The target is a leucine-rich repeat domain-containing protein from Treponema socranskii.

Target sequence: MRNRDTIQNWCNISFEGPDANPLKYGHRLYIGKKVNWNEWSYEPVTEPEVPILHTYKHYVFYGANFSKVTFAADSKVISDYTFAECKELTKVTIPLSMKTIGQSAFSNCTKLTTIEFEGTSAEWNGIKKAKEWNMGIPATAVKCLGDNVDVQL

Starting binder: QYLSPAEVDALMRRVLAEEGASPEDVQEVVDFFNKIVPPDDPDYKPTPDQVTKSARALLRGHLEEKRREQQ

Co-folded model of the target and the binder:
Amino acid sequence: MRNRDTIQNWCNISFEGPDANPLKYGHRLYIGKKVNWNEWSYEPVTEPEVPILHTYKHYVFYGANFSKVTFAADSKVISDYTFAECKELTKVTIPLSMKTIGQSAFSNCTKLTTIEFEGTSAEWNGIKKAKEWNMGIPATAVKCLGDNVDVQL
Amino acid sequence: QYLSPAEVDALMRRVLAEEGASPEDVQEVVDFFNKIVPPDDPDYKPTPDQVTKSARALLRGHLEEKRREQQ
């Protein structure tokens, strides 16, 4: 397994609920590399470009300590609870390709003040947004960069 | 009641074996877990039930990925 695939493989895990995800309790996601027989080097991940997510893979970053999130090109879905309880998350940039934001995807991201969308306000309004996707966040608008229109939440 | 890092490792290996994982699969799952969650992370203080749930999820994901790689 190549190291570049590690985060993608994490996103392929089927968590039965948030308790199965160790990020709920530890919050810190790392990329570890063996540097010799008994030594690991750990690099924290706080501003990821999130790889392609899958509709059925929920909770994959539940409670993570990310400060800022962007997405891989052609990302079409943010699955249910993906960033729920990300208490350090301040900014998310949602790509033009996005089609669906899942249930409670950003619930209780209590520092999330800035949501940018790379398309127009009309394209933002066309994204399917499931129940409670934005519950408990401080952001009051989405900045749509394609037409410089803020969509009120 | 929270587990120490050594207790997490031992419990995870035991659960994976009980789920039928080969010794090779056990080691691969543990190595993958250790890439993402350092054993000495001071904030990672799981209960036995949480470790058990994590181990099962990780094993299922590992076996699914091996199946795809064989395609």

Every structure and outcome here is a computational prediction, not an assay result.

Problem. Binder Phe33 rests on target Pro22, and binder Pro38 on target Tyr30 and Tyr42. Indicate whether serine in place of Phe33, with valine in place of Pro38, raises, lowers or preserves predicted binding.

Solution. Preserves it, roughly, so the starting binder remains the working design. Ser33 lets go of the target while Val38 keeps both tyrosines, suggesting that the ring at 33 is dispensable.

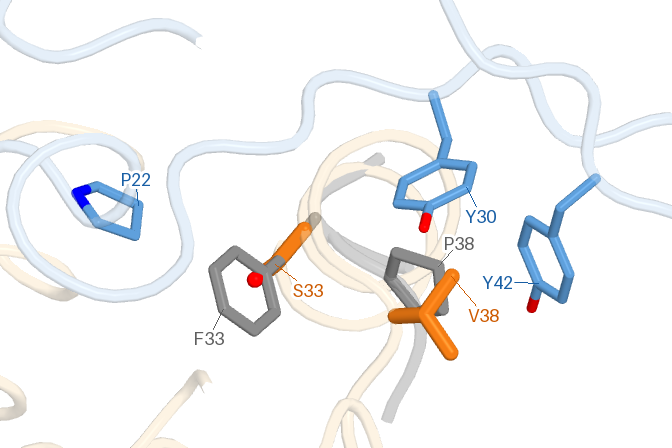
Ser33 and Val38 near target Pro22, Tyr30 and Tyr42, with old side chains gray, new ones orange and target residues blue. Throughout, dashed lines are the polar contacts of just the one model drawn; the text follows the consensus of the predictions, so the two can differ.

Problem. Binder Pro39 grazes target Tyr42; binder Lys53 forms a salt bridge with target Asp19 and touches Ala20. With tryptophan in place of Pro39 and phenylalanine in place of Lys53, could you tell me whether predicted affinity is gained or lost?

Solution. It loses heavily, and no reliable complex emerges. Phenylalanine cannot pair with aspartate, but the bulky tryptophan could also be responsible.

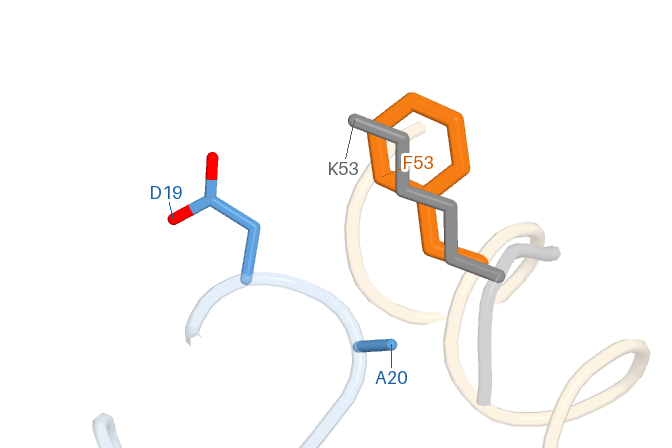
Phenylalanine in place of Lys53, with target Asp19 and Ala20.

Problem. Binder Ile36 touches target Thr6, Trp10 and Leu29, and its backbone hydrogen-bonds to Tyr30; binder Pro46 has no lasting contact. Estimate whether valine in place of Ile36, with alanine in place of Pro46, improves, impairs or maintains binding.

Solution. Predicted binding improves greatly, and this mutant becomes the working design. Val36 gives up only Thr6, Ala46 stays clear, and binder Leu58 and Arg60 gain packing around target Ile13, Ser14 and Glu16. A smaller side chain or an altered loop may seat the binder better; the two mutations cannot be separated.

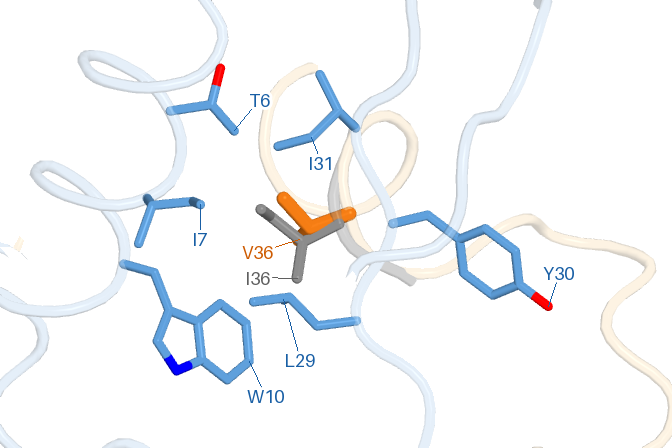
Valine in place of Ile36, with target Thr6, Trp10, Leu29 and Tyr30.

Problem. Binder Phe32 lies against target Asn9 and Trp10. Indicate what threonine in place of Phe32 does to predicted binding.

Solution. Lowers it. Thr32 holds neither partner, and the binder shifts, losing the backbone bond between its Lys35 and target Gly32. A small polar side chain probably cannot cover the tryptophan as a phenyl ring does.

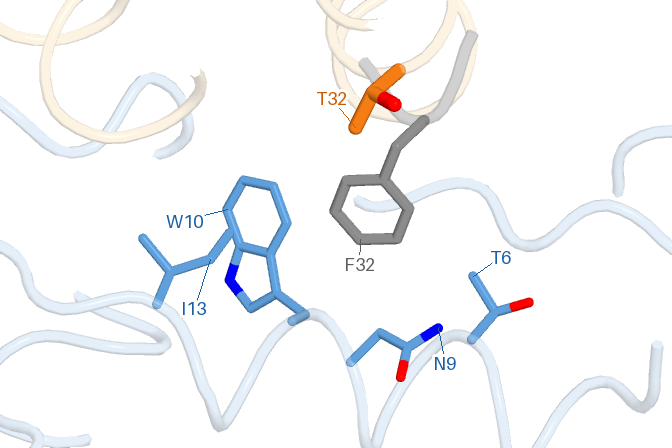
Threonine in place of Phe32, with target Asn9 and Trp10.

Problem. A mutant has methionine in place of Leu16, alanine in place of Val36, threonine in place of Pro39 and histidine in place of Gln50. Leu16 has no stable contact, Val36 touches target Trp10 and Leu29, Pro39 grazes target Tyr42, and Gln50 meets target Tyr25. Is predicted affinity gained or lost?

Solution. Neither, to speak of, and the working design stays. In a shifted pose, Ala36 keeps only its backbone bond, while His50 retains Tyr25 and hydrogen-bonds to target Asp19. Gains may offset losses.

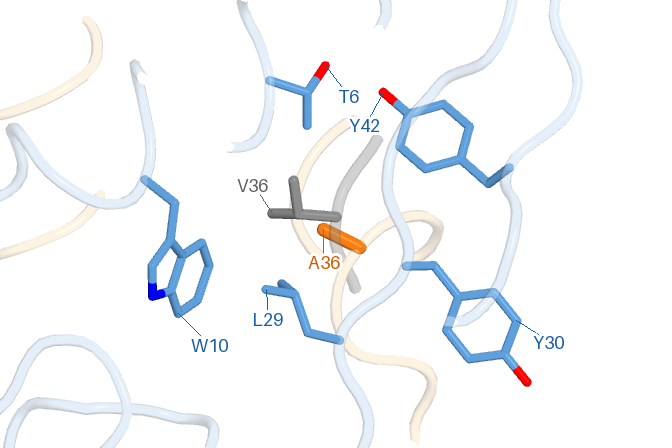
Alanine in place of Val36, with target Trp10, Leu29 and Tyr30.

Problem. Binder Lys35 touches target Thr6, Gly32 and Trp40; binder Tyr44, Lys53 and Ala57 meet target Pro22, Asp19 and Phe15, respectively. Estimate the effect of arginine in place of Lys35, aspartate in place of Tyr44, and tyrosine in place of both Lys53 and Ala57.

Solution. Likely impairs binding severely: the prediction finds no dependable placement. Lost aromatic packing, a lost salt bridge or crowding at Phe15 could each contribute, so no single mutation takes the blame.

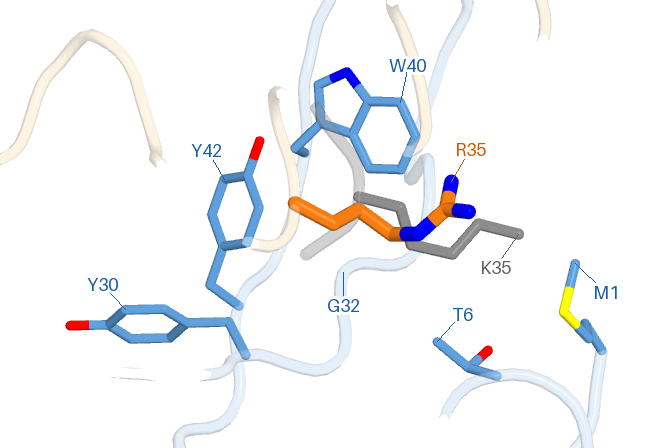
Arginine in place of Lys35, overlaid on the earlier pose near target Thr6, Gly32 and Trp40.

Problem. Binder Glu65 just brushes target Asn12. Indicate whether leucine in place of Glu65 raises, lowers or preserves predicted binding.

Solution. Preserves it, and the mutation is not kept. Leu65 settles against target Asn9 and Asn12, but binder Glu64 loses a hydrogen bond to target Ser14, perhaps an even trade.

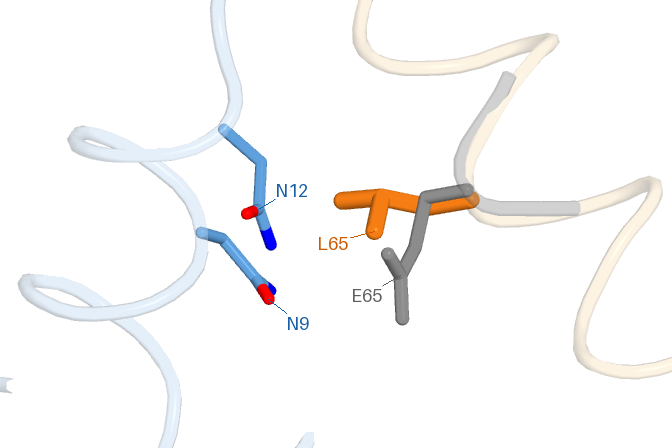
Leucine in place of Glu65, with target Asn9 and Asn12.

Problem. A mutant has valine in place of Phe33, leucine in place of Val37, glycine in place of Pro39 and isoleucine in place of Asp41. Phe33 rests on target Pro22; the others only skim the target, Val37 at Pro22, Pro39 at Tyr42, and Asp41 at Gly26, Arg28 and Tyr30. Would you expect affinity to rise or fall?

Solution. Predicted affinity falls sharply. Leu37 reaches target Trp10 and Pro22, but the other new residues make no lasting contact and the binder moves. Glycine may loosen the loop, and isoleucine offers Arg28 no complementary charge, though neither effect is isolated.

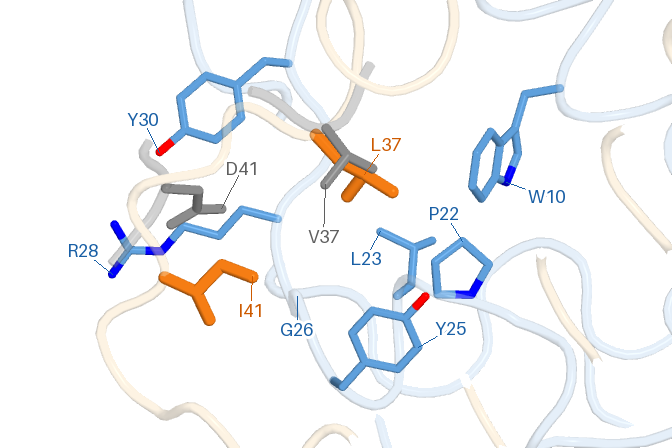
Leu37 and Ile41, with target Trp10, Pro22, Arg28 and Tyr30.

Problem. Binder Phe32 covers target Asn9 and Trp10, and binder Pro38 meets target Tyr30 and Tyr42. Estimate how histidine in place of Phe32, with valine in place of Pro38, affects binding.

Solution. Likely impairs it. The modelled pose shifts, His32 keeps only Trp10, and Val38 trades Tyr42 for target Arg28. Since Val38 appears in an earlier neutral mutant, the smaller, more polar ring at 32 is the likelier cause.

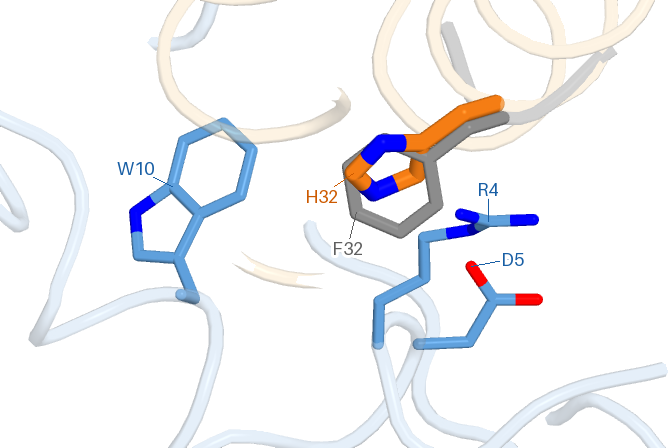
Histidine in place of Phe32 near target Arg4, Asp5 and Trp10, with the old binder overlaid on the new pose.

Problem. Binder Val37 grazes target Pro22, and binder Asp43 forms a salt bridge with target Arg28. Indicate how methionine in place of Val37, with glutamate in place of Asp43, changes predicted binding.

Solution. Leaves it about level, so neither mutation is kept. Met37 spreads across target Trp10, Pro22, Leu23 and Gly26, while the longer Glu43 misses Arg28. Extra packing may pay for the lost bridge.

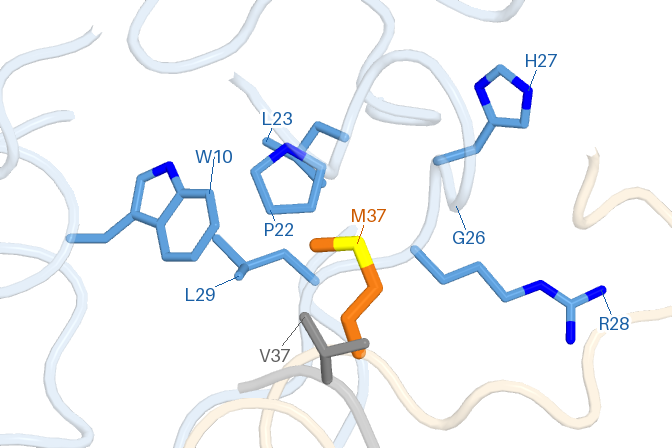
Methionine in place of Val37, with target Trp10, Pro22, Leu23 and Gly26.

Problem. Binder Phe32 still sits against target Asn9 and Trp10. Could you tell me whether isoleucine in place of Phe32 gains or loses predicted affinity?

Solution. It loses a great deal, leaving no credible bound arrangement. Alongside threonine and histidine, this suggests that the site needs a broad, flat, nonpolar ring, and that hydrophobicity alone is insufficient.

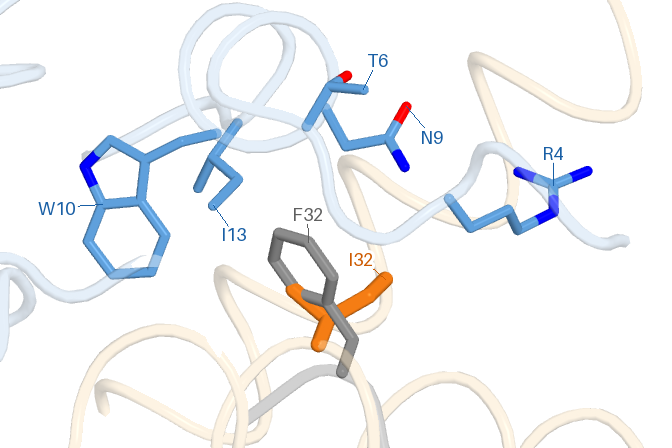
Isoleucine in place of Phe32, with target Asn9, Trp10 and Ile13.

Problem. Binder Asp43 pairs with target Arg28; binder Ser54 hydrogen-bonds to the backbone of target Ala20 and touches Pro22. Estimate the effect of leucine in place of Asp43 and asparagine in place of Ser54.

Solution. Predicted binding is badly impaired. Asn54 keeps serine's contacts, while Leu43 only skims target Tyr25 and Gly26. Glu43 also drops the bridge, in a neutral mutant, so the trouble may be lost negative charge, the absence of compensating packing, or asparagine's bulk.

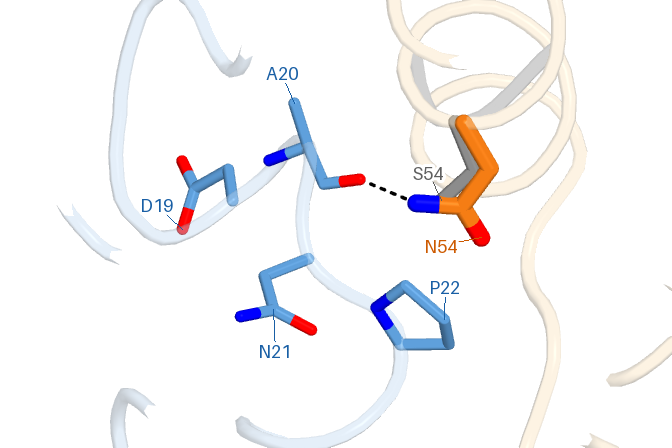
Asparagine in place of Ser54, with target Ala20 and Pro22.

Problem. A mutant has threonine in place of Val8, asparagine in place of Glu19, arginine in place of Lys35 and alanine in place of Gly61. The first two have no lasting contact, Lys35 touches target Thr6, Gly32 and Trp40, and Gly61 brushes target Asn12 and Ile13. Indicate whether predicted binding is raised, lowered or preserved.

Solution. Raised greatly, making this the working design. In a new pose, Arg35 forms a salt bridge with target Asp5 and hydrogen-bonds to Tyr42, while Ala61 meets Ile13. Arginine's broad charged head plausibly helps, but the mutations share the credit, and Arg35 does not rescue the earlier mutant carrying it.

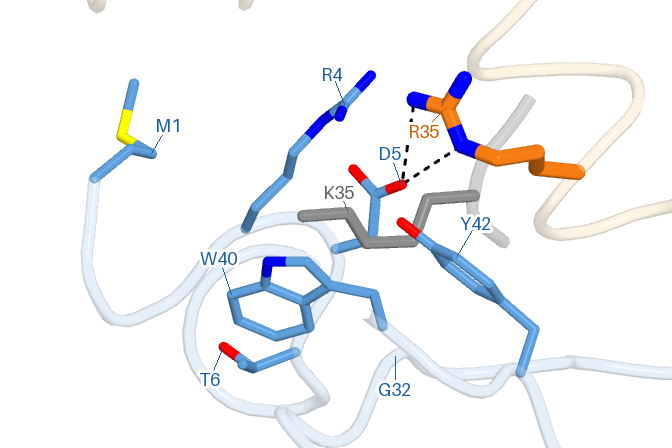
Arginine in place of Lys35, with target Asp5, Thr6, Trp40 and Tyr42.

Problem. Binder Glu65 now lies against target Met1. With leucine in place of Glu65 in this setting, is predicted affinity gained or lost?

Solution. Lost, by a wide margin. Leu65 merely brushes target Asn9, the binder shifts, and its Arg35 loses the bonds to target Asp5 and Tyr42. The same mutation is neutral earlier, so glutamate probably supports this particular pose.

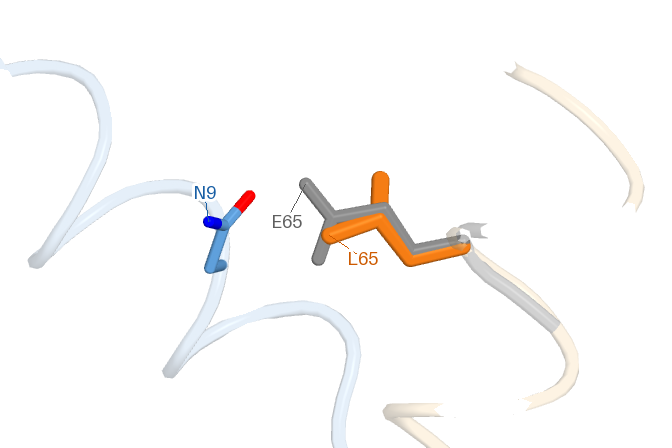
Leucine in place of Glu65 near target Asn9, with the old binder overlaid on the new pose.

Problem. Binder Lys45 shares a backbone hydrogen bond with target Tyr25. Estimate whether valine in place of Lys45 improves, impairs or maintains binding.

Solution. Predicted binding suffers badly. Val45 loses that bond, and binder Arg35 again loses its bonds to target Asp5 and Tyr42. Branching next to the backbone may disfavor the loop shape required.

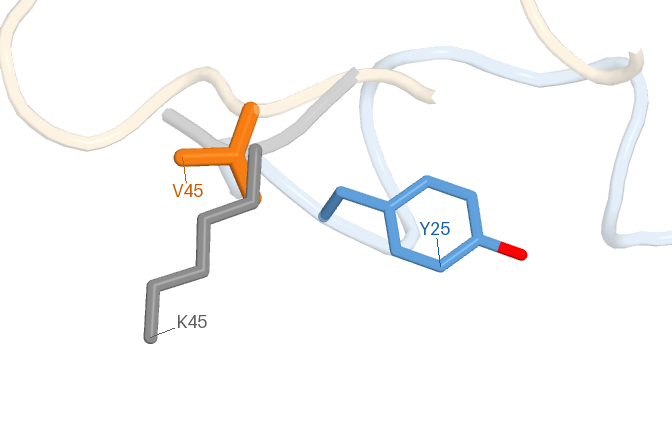
Valine in place of Lys45 near target Tyr25, with the old binder overlaid on the new pose.

Problem. Binder Lys53 lies along target Asp19 and Ala20, and binder Glu65 against target Met1. Indicate what alanine in place of Lys53, with glutamine in place of Glu65, does to predicted binding.

Solution. Lowers it steeply. Ala53 keeps only Ala20, Gln65 just grazes target Asn12, and the shifted binder loses its salt bridge to target Asp5. Either lost charge could matter.

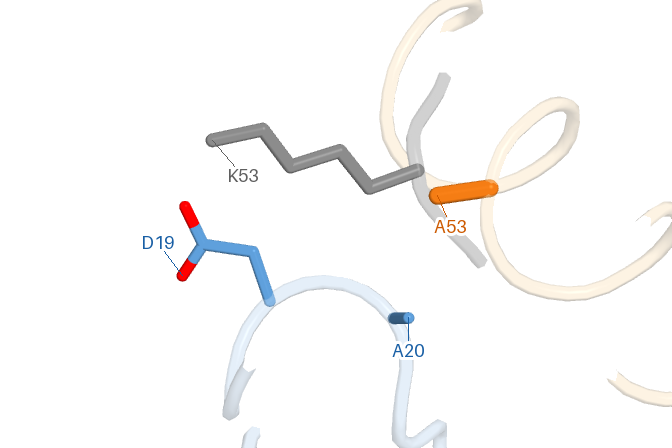
Alanine in place of Lys53, with target Asp19 and Ala20.

Problem. Binder Phe33 touches target Pro22 and Tyr25. Could you tell me whether alanine in place of Phe33 gains or loses predicted affinity?

Solution. It gains, and becomes the working design. Ala33 makes no lasting contact, and binder Ser54 exchanges its hydrogen bond to target Ala20 for packing. The contacts do not explain the gain, though alanine does suit a helix better than the serine or valine tried here.

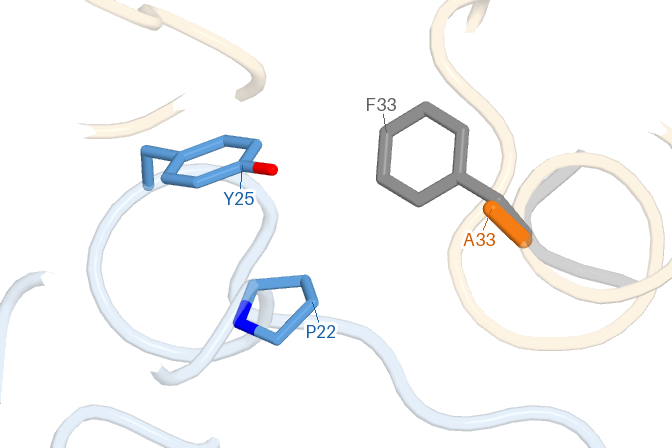
Alanine in place of Phe33, with target Pro22 and Tyr25.

Problem. Binder Arg35 bonds to target Asp5 and Tyr42 but sits near the like charge of target Arg2. Estimate how glutamate in place of Arg35 affects binding.

Solution. Likely impairs it. In the model, Glu35 keeps Tyr42 but loses the salt bridge, and binder Phe32 and Val36 also leave Asp5. Pairing with Asp5 apparently outweighs avoiding Arg2.

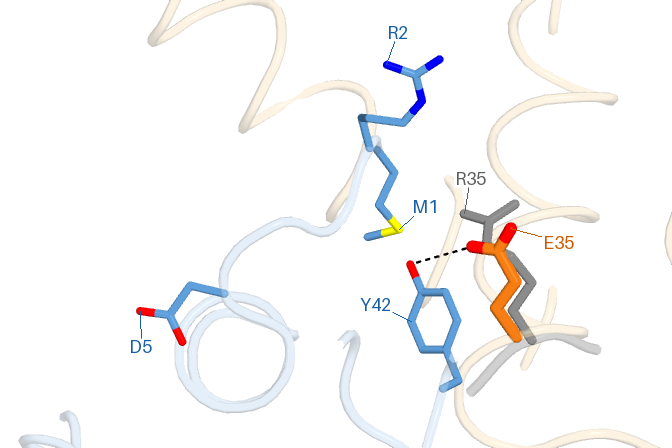
Glutamate in place of Arg35, with target Arg2, Asp5 and Tyr42.

The best design carries Thr8, Asn19, Ala33, Arg35, Val36 and Ala61, and is predicted to bind far better than the starting binder.

Final binder: QYLSPAETDALMRRVLAENGASPEDVQEVVDFANRVVPPDDPDYKATPDQVTKSARALLRAHLEEKRREQQ

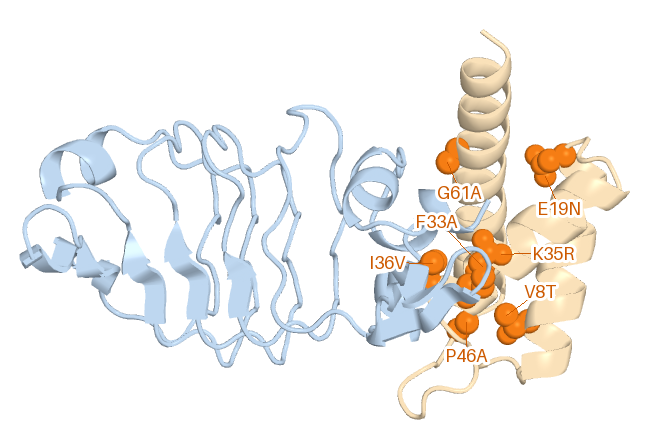
The final complex, with the target pale blue, the binder pale orange and side chains that differ from the start as orange spheres.

The predictions favor a binder that covers target Trp10 with phenylalanine at 32 and compact hydrophobic residues such as valine at 36 and 37. They favor arginine at 35 for target Asp5 and Tyr42, and a loop that offers Asp43 to target Arg28 and backbone hydrogen bonding at Lys45 to target Tyr25. Along the binder's last helix, the favored arrangement puts lysine at 53 beside target Asp19, small residues at 54, 57 and 61 against target Pro22, Phe15 and Ile13, and glutamates at 65 and 69 paired with target Arg4. Binder position 33 needs no ring and does well as alanine.

The predictions argue against replacing binder Phe32, reversing the charge at 35, placing valine at 45 or, in the final pose, placing leucine at 65. Mutants that remove binder Lys53 or put a hydrophobic residue at 41 or 43 also fare poorly, although always alongside other mutations.